Nanobody substitutions against a Tox-URI2 domain

The starting design is a nanobody that meets its target with both CDR3 and framework. The target is a Tox-URI2 domain-containing protein from Bacillota, possibly a single domain of it.

Target sequence: MHGNSKKSKKIHHGYEIYENGRGKKRIVKVGISGGKLNKNGSSPRANGQVNKWNKQAGYKKYSARVVKRNIRGRERALNWERGRSIAVRKAGGKMYRHSRP

Starting nanobody: QVQLQESGGGSVQPGGSLTLSCAASGYTIRSYSMGWFRQAPGKENEGVAAILAGGGTTTYADSVKGRFTISRDNAKDTVYLRMNSLKPEDTAIYYCASDRYPFNPNSPFDYWGQGTQVTVSS

Residues are numbered sequentially along each chain, without an antibody numbering scheme. All structures and outcomes here are computed, and none is measured by experiment.

In the binder's CDR3, Pro105 rests against target helix residues Asn47, Val50 and Asn51, and both it and Asn106 hydrogen-bond to the backbone of target strand residue Ala64. Binder Asp99 forms a salt bridge with target Lys60, while binder Phe37, Ala50 and Phe103 surround target Tyr59. Framework residues Glu44, Asn45, Tyr95 and Trp112 cover the target loop bearing Gly21, Arg22 and Arg26. Each trial alters the nanobody and is compared with the best version so far, the working design.

Trial 1. The substitution p.Pro108Tyr replaces a CDR3 proline whose backbone hydrogen-bonds to target Lys60. Carrying it, the modelled complex appears about as stable as the working design, which is kept. The tyrosine lies against target Tyr18, Lys25 and Ser63 and bonds to the Gly21 backbone, but the binder shifts and loses contacts with target Tyr59 and Arg26. Gains and losses probably cancel.

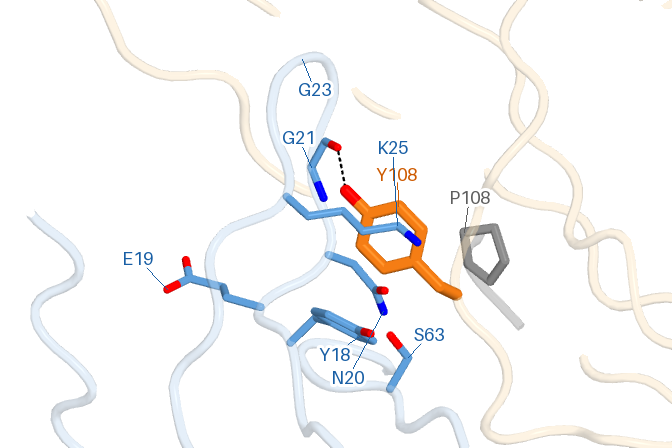
Position 108 in p.Pro108Tyr near target Tyr18, Gly21, Lys25 and Ser63, with the old side chain gray, the new one orange and target residues blue. Dashes in these pictures mark polar contacts in a single prediction; a bond that most other predictions lack is treated as absent in the text.

Trial 2. In CDR3, p.Asn106Leu replaces an asparagine that hydrogen-bonds to target Ser42, Asn47 and the Ala64 backbone. This variant is predicted to be a far weaker binder and is dropped. No reliable binding arrangement emerges. Leucine is similar in size, but its side chain cannot hydrogen-bond, which probably matters in this polar site.

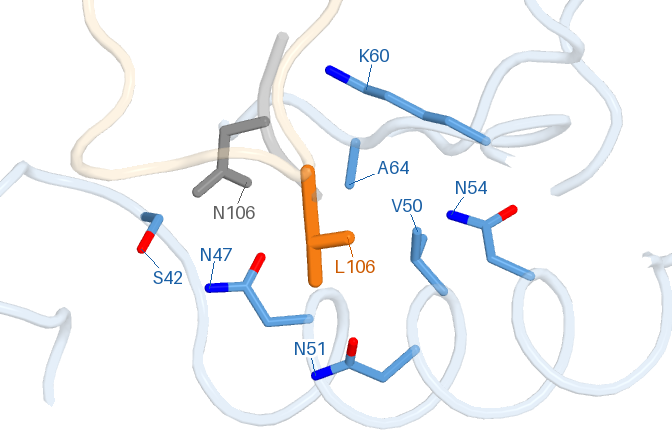
The p.Asn106Leu substitution with target Ser42, Asn47 and Ala64.

Trial 3. With p.Asn106Gly, the side chain that bonds to target Ser42, Asn47 and Ala64 is removed altogether. Predicted recognition is far poorer than in the working design, so asparagine stays. Glycine makes a backbone hydrogen bond to target Ala64, but the other bonds vanish and the binder moves. A backbone link apparently cannot stand in for the amide.

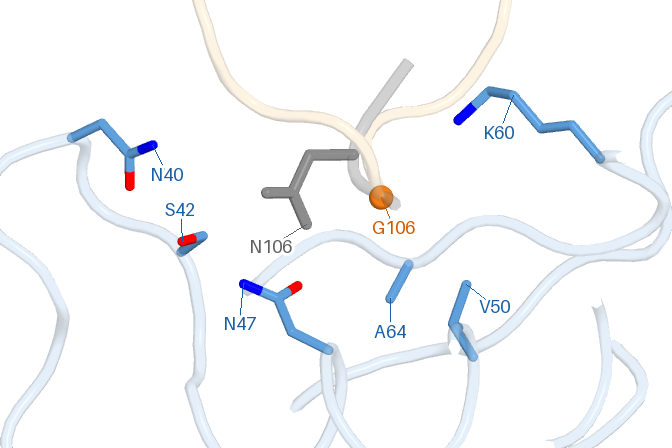
The p.Asn106Gly substitution with target Ser42, Asn47 and Ala64.

Trial 4. The substitution p.Asn106Lys offers a long, positive side chain to the same target partners, Ser42, Asn47 and Ala64. Should it be made, recognition is expected to deteriorate sharply, so it is set aside. The model finds no dependable placement. Lysine can donate hydrogen bonds, but its length and charge probably suit this site poorly.

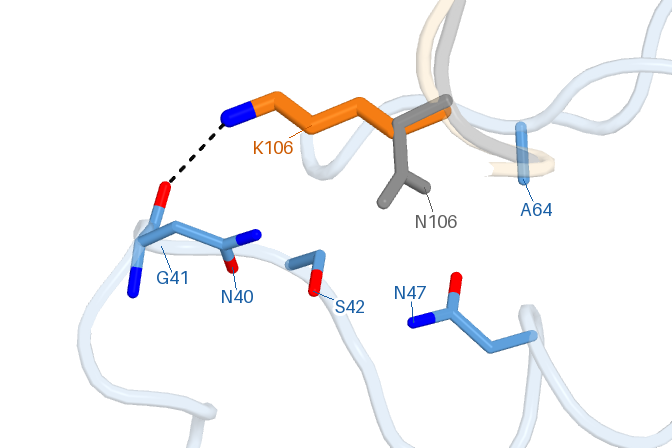
The p.Asn106Lys substitution with target Asn40, Ser42, Asn47 and Ala64.

Trial 5. In CDR1, p.Ser33Thr adds a methyl group to a residue with no stable target contact. The prediction marks it as probably a better binder, and it enters the working design. Threonine makes no lasting contact either. The binder shifts, its Ala50 and Phe103 leave target Tyr59, its Asp99 stops resting against target Lys60, and its Glu44 nears the like-charged target Glu19. These contacts do not explain the gain.

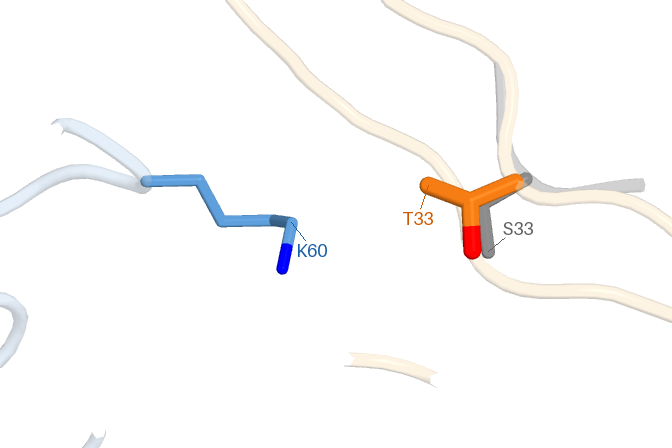
The p.Ser33Thr substitution near target Lys60, with the old binder laid onto the new pose.

Trial 6. Here p.Thr33Tyr in CDR1 accompanies p.Ser107Val in CDR3. Neither old residue touches the target consistently in the working design. In summary, the pair is a large predicted setback and is discarded. The complex cannot be modelled with confidence, and this trial alone cannot say which substitution is responsible.

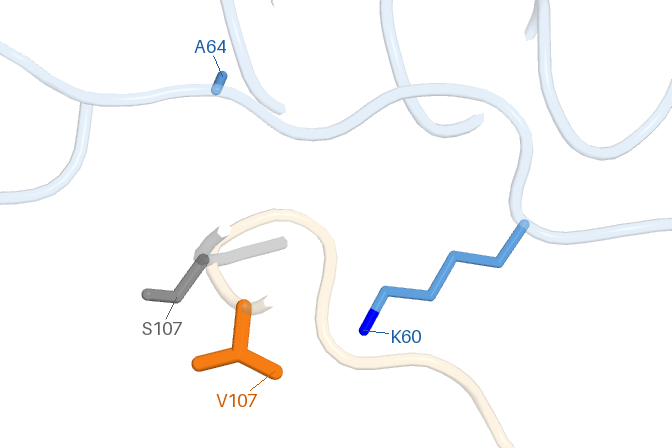
The p.Ser107Val substitution with target Lys60 and Ala64.

Trial 7. This trial combines p.Phe103Trp and p.Asn106Asp in CDR3. Phe103 now lacks a steady partner, while Asn106 hydrogen-bonds to target Asn47. Carrying both, the modelled complex appears far less stable than the working design, and neither is kept. No trustworthy pose results. Aspartate retains asparagine's shape but loses its hydrogen-bond donor, a plausible cost, though the bulkier tryptophan could also be responsible.

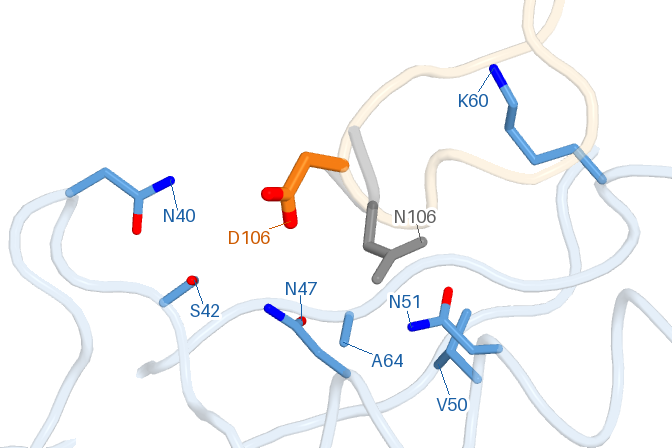
The p.Asn106Asp substitution with target Ser42, Asn47 and Ala64.

Trial 8. The substitution p.Ser107Gln lengthens a CDR3 residue that currently has no persistent target contact. The variant is predicted to bind much more weakly and is dropped. Its backbone bonds to target Lys60, while binder Pro108 reaches target Lys25 and binder Gln114 bonds to target Arg22. The added contacts do not account for the loss; perhaps the loop needs a small residue here.

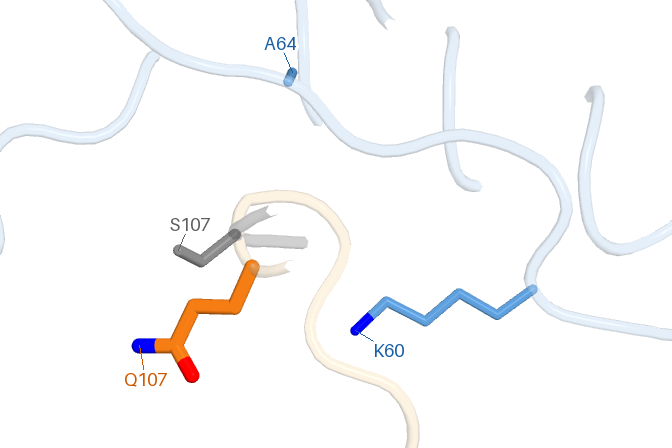
The p.Ser107Gln substitution with target Lys60 and Ala64.

Trial 9. Now p.Ser107Val is made alone, replacing the same loosely engaged serine. In this variant, predicted recognition is far poorer, so serine remains. Valine also bonds to target Lys60 through its backbone, but its branched, nonpolar side chain may disturb the loop. This substitution could suffice to explain trial 6, leaving the effect of tyrosine at binder position 33 unknown.

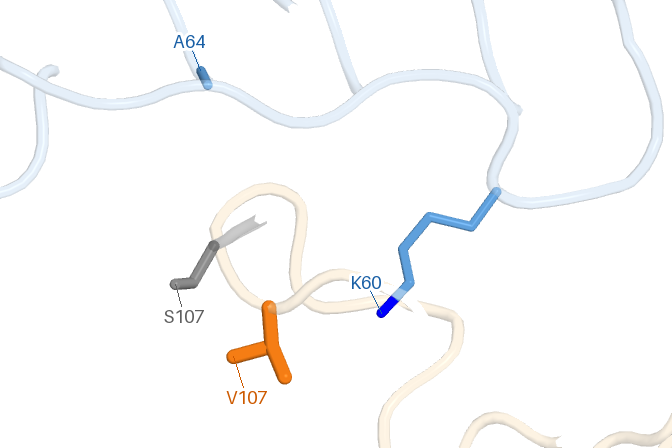
The p.Ser107Val substitution on its own, with target Lys60 and Ala64.

Trial 10. In CDR3, p.Asn106Gly is paired with p.Phe109Tyr. The asparagine bonds to target Asn47, and the phenylalanine leans on target Lys60. Should both be made, recognition is expected to deteriorate greatly, so neither advances. Tyrosine contacts target Asn20 and Lys60 and bonds to the latter's backbone, while glycine only grazes target Ala64. Given trial 3, the missing amide is the likelier cause, although tyrosine is not tested alone.

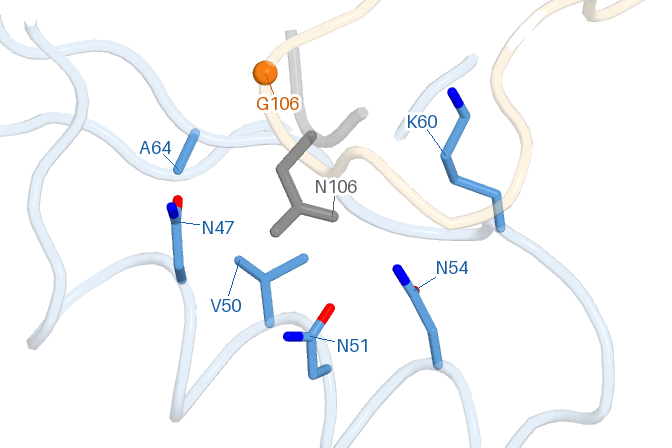
The p.Asn106Gly substitution with target Asn47, Lys60 and Ala64.

Trial 11. Here p.Ala50Val in CDR2 accompanies p.Tyr101Asp in CDR3, replacing residues that have no steady hold on the target. The prediction is of a probably better binder, and both join the working design. The valine nestles against target Tyr59 and Lys60, and the aspartate forms a salt bridge with target Arg65. Binder Pro108 reaches target Lys25, although binder Arg100 comes near the like-charged Arg65. Added packing, an acid facing a basic surface, or both could supply the gain.

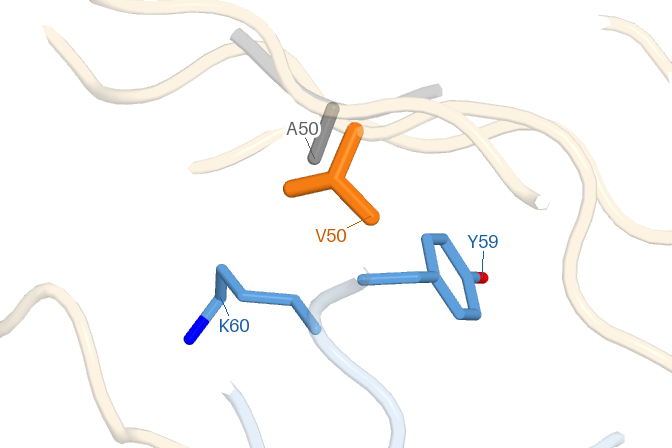
The p.Ala50Val substitution with target Tyr59 and Lys60.

Trial 12. The substitution p.Pro108Asn replaces a proline now lying against target Tyr18, Lys25, Ser63 and Arg65. In summary, it is a predicted improvement and is carried forward. Asparagine touches target Asn20, bonds to the Gly21 backbone, and uses its own backbone to bond to Lys60. The binder shifts: its Asp99 forms a salt bridge with target Lys60, its Glu44 regains target Arg26, and its Arg100 leaves target Arg65, though some packing is lost. Tyrosine also reached Gly21 without benefit, so the gain probably involves this wider rearrangement.

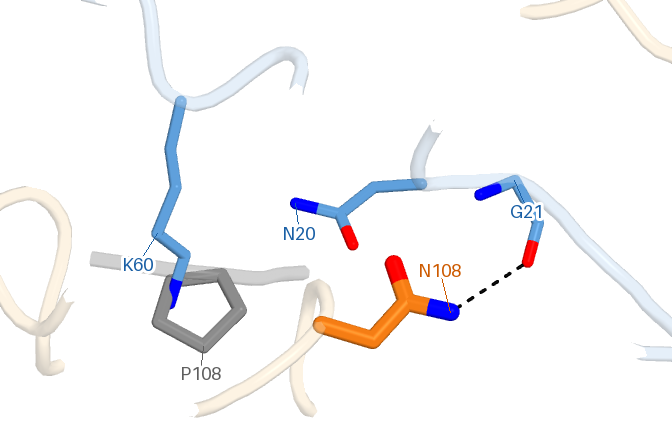
The p.Pro108Asn substitution with target Asn20, Gly21 and Lys60, with the old binder laid onto the new pose.

Trial 13. The substitution p.Ser107Pro replaces a serine that now bonds to target Lys60 through both backbone and side chain. Carrying it, the modelled complex appears far less stable, and the working design stands. Proline merely brushes target Asn20 and Ser63. The pose changes, binder Asp99 and Asp101 lose their bonds to target Lys60, and binder Pro105 leaves target Asn47. A rigid ring with no hydroxyl probably disrupts the loop's grip.

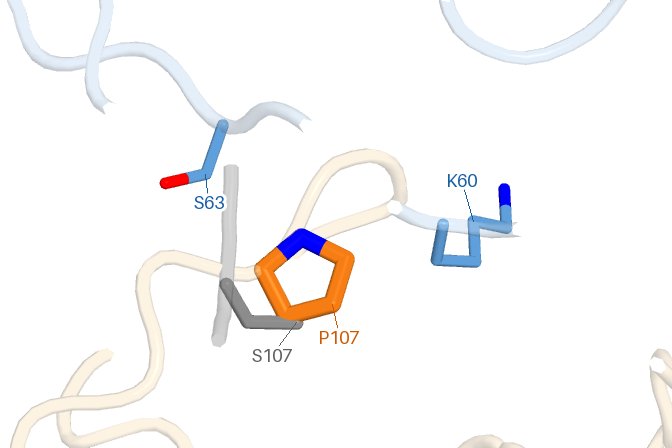
The p.Ser107Pro substitution with target Lys60 and Ser63.

Trial 14. The reversion p.Val50Ala shortens the CDR2 residue resting on target Tyr59. The variant is predicted to be an about equally effective binder, and valine is retained. Alanine reaches the same ring, so the extra methyl groups seem dispensable. This points to Asp101 as the likelier contributor in trial 11, although the pose has since changed.

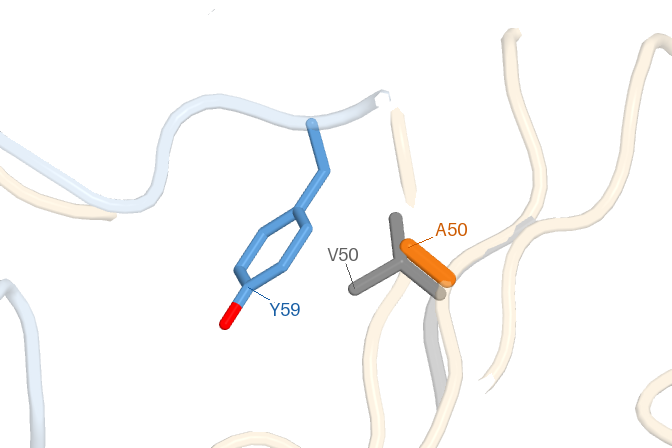
The p.Val50Ala substitution with target Tyr59.

Trial 15. In CDR3, p.Asp101Glu lengthens an acidic residue whose backbone currently bonds to target Lys60. Predicted recognition is far poorer than in the working design, so aspartate stays. Glutamate forms a salt bridge with target Arg65, but binder Pro105, Asn106 and Asn108 lose their links to target Asn51, Ala64 and Gly21, respectively. The longer side chain may reach its partner at the expense of the loop's fit.

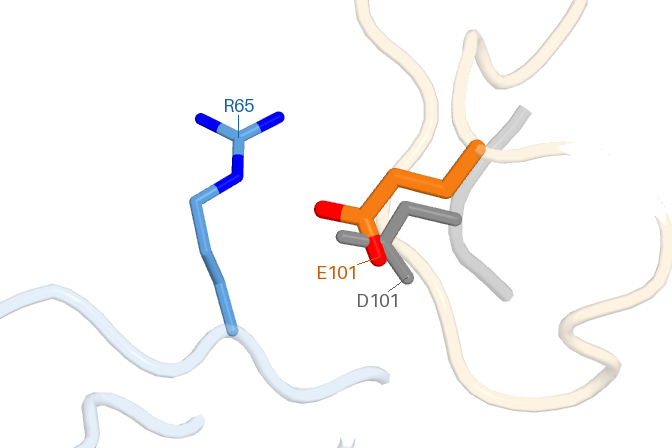
The p.Asp101Glu substitution with target Arg65, with the old binder laid onto the new pose.

Trial 16. This trial pairs p.Leu52Ile in CDR2 with p.Ser107Met in CDR3. The leucine only skims target Gly58, while the serine's backbone and hydroxyl bond to target Lys60. Should both be made, recognition is expected to deteriorate steeply, and the pair is dropped. Isoleucine stays marginal, methionine keeps only the backbone bond, and binder Asn45 loses packing against target Arg22. The earlier results at position 107 make methionine the likelier cause, though it is not isolated.

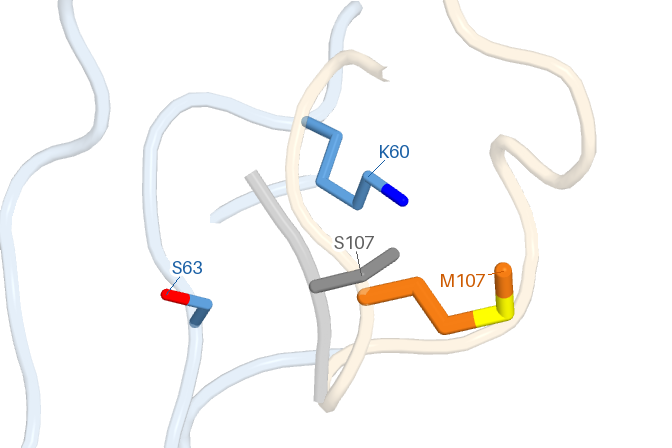
The p.Ser107Met substitution with target Lys60 and Ser63.

The best design overall is that of trial 12, carrying p.Ser33Thr, p.Ala50Val, p.Tyr101Asp and p.Pro108Asn. It is predicted to bind far better than the start, with a confidently modelled interface.

Final nanobody: QVQLQESGGGSVQPGGSLTLSCAASGYTIRSYTMGWFRQAPGKENEGVAVILAGGGTTTYADSVKGRFTISRDNAKDTVYLRMNSLKPEDTAIYYCASDRDPFNPNSNFDYWGQGTQVTVSS

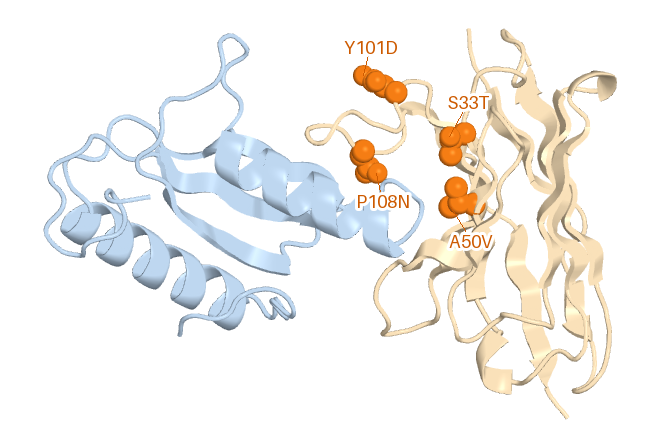
The whole final complex, with the target pale blue, the binder pale orange and side chains that differ from the start as orange spheres.

For this target, the predictions favor a CDR3 of compact, mostly polar residues gathered around target Lys60. Binder Asp99 supplies the salt bridge, Ser107 a hydroxyl, and positions 101, 107 and 108 backbone hydrogen bonds. Position 101 is best served by the short acid aspartate, and 108 by asparagine, which also reaches target Gly21. Binder Pro105 and Asn106 link the target helix at Asn47 to the strand at Ala64, and no tested replacement matches the neutral amide at 106.

Around this core, the favored design keeps framework Phe37, Glu44, Asn45, Tyr95 and Trp112 against the target loop bearing Gly21, Arg22 and Arg26. Target Tyr59 meets binder Phe109 and a small nonpolar residue, alanine or valine, at binder position 50. Threonine is preferred at binder position 33, for reasons the contacts leave open. The predictions argue against replacing Asn106, enlarging or stiffening Ser107, or lengthening Asp101, even when the change brings a new contact.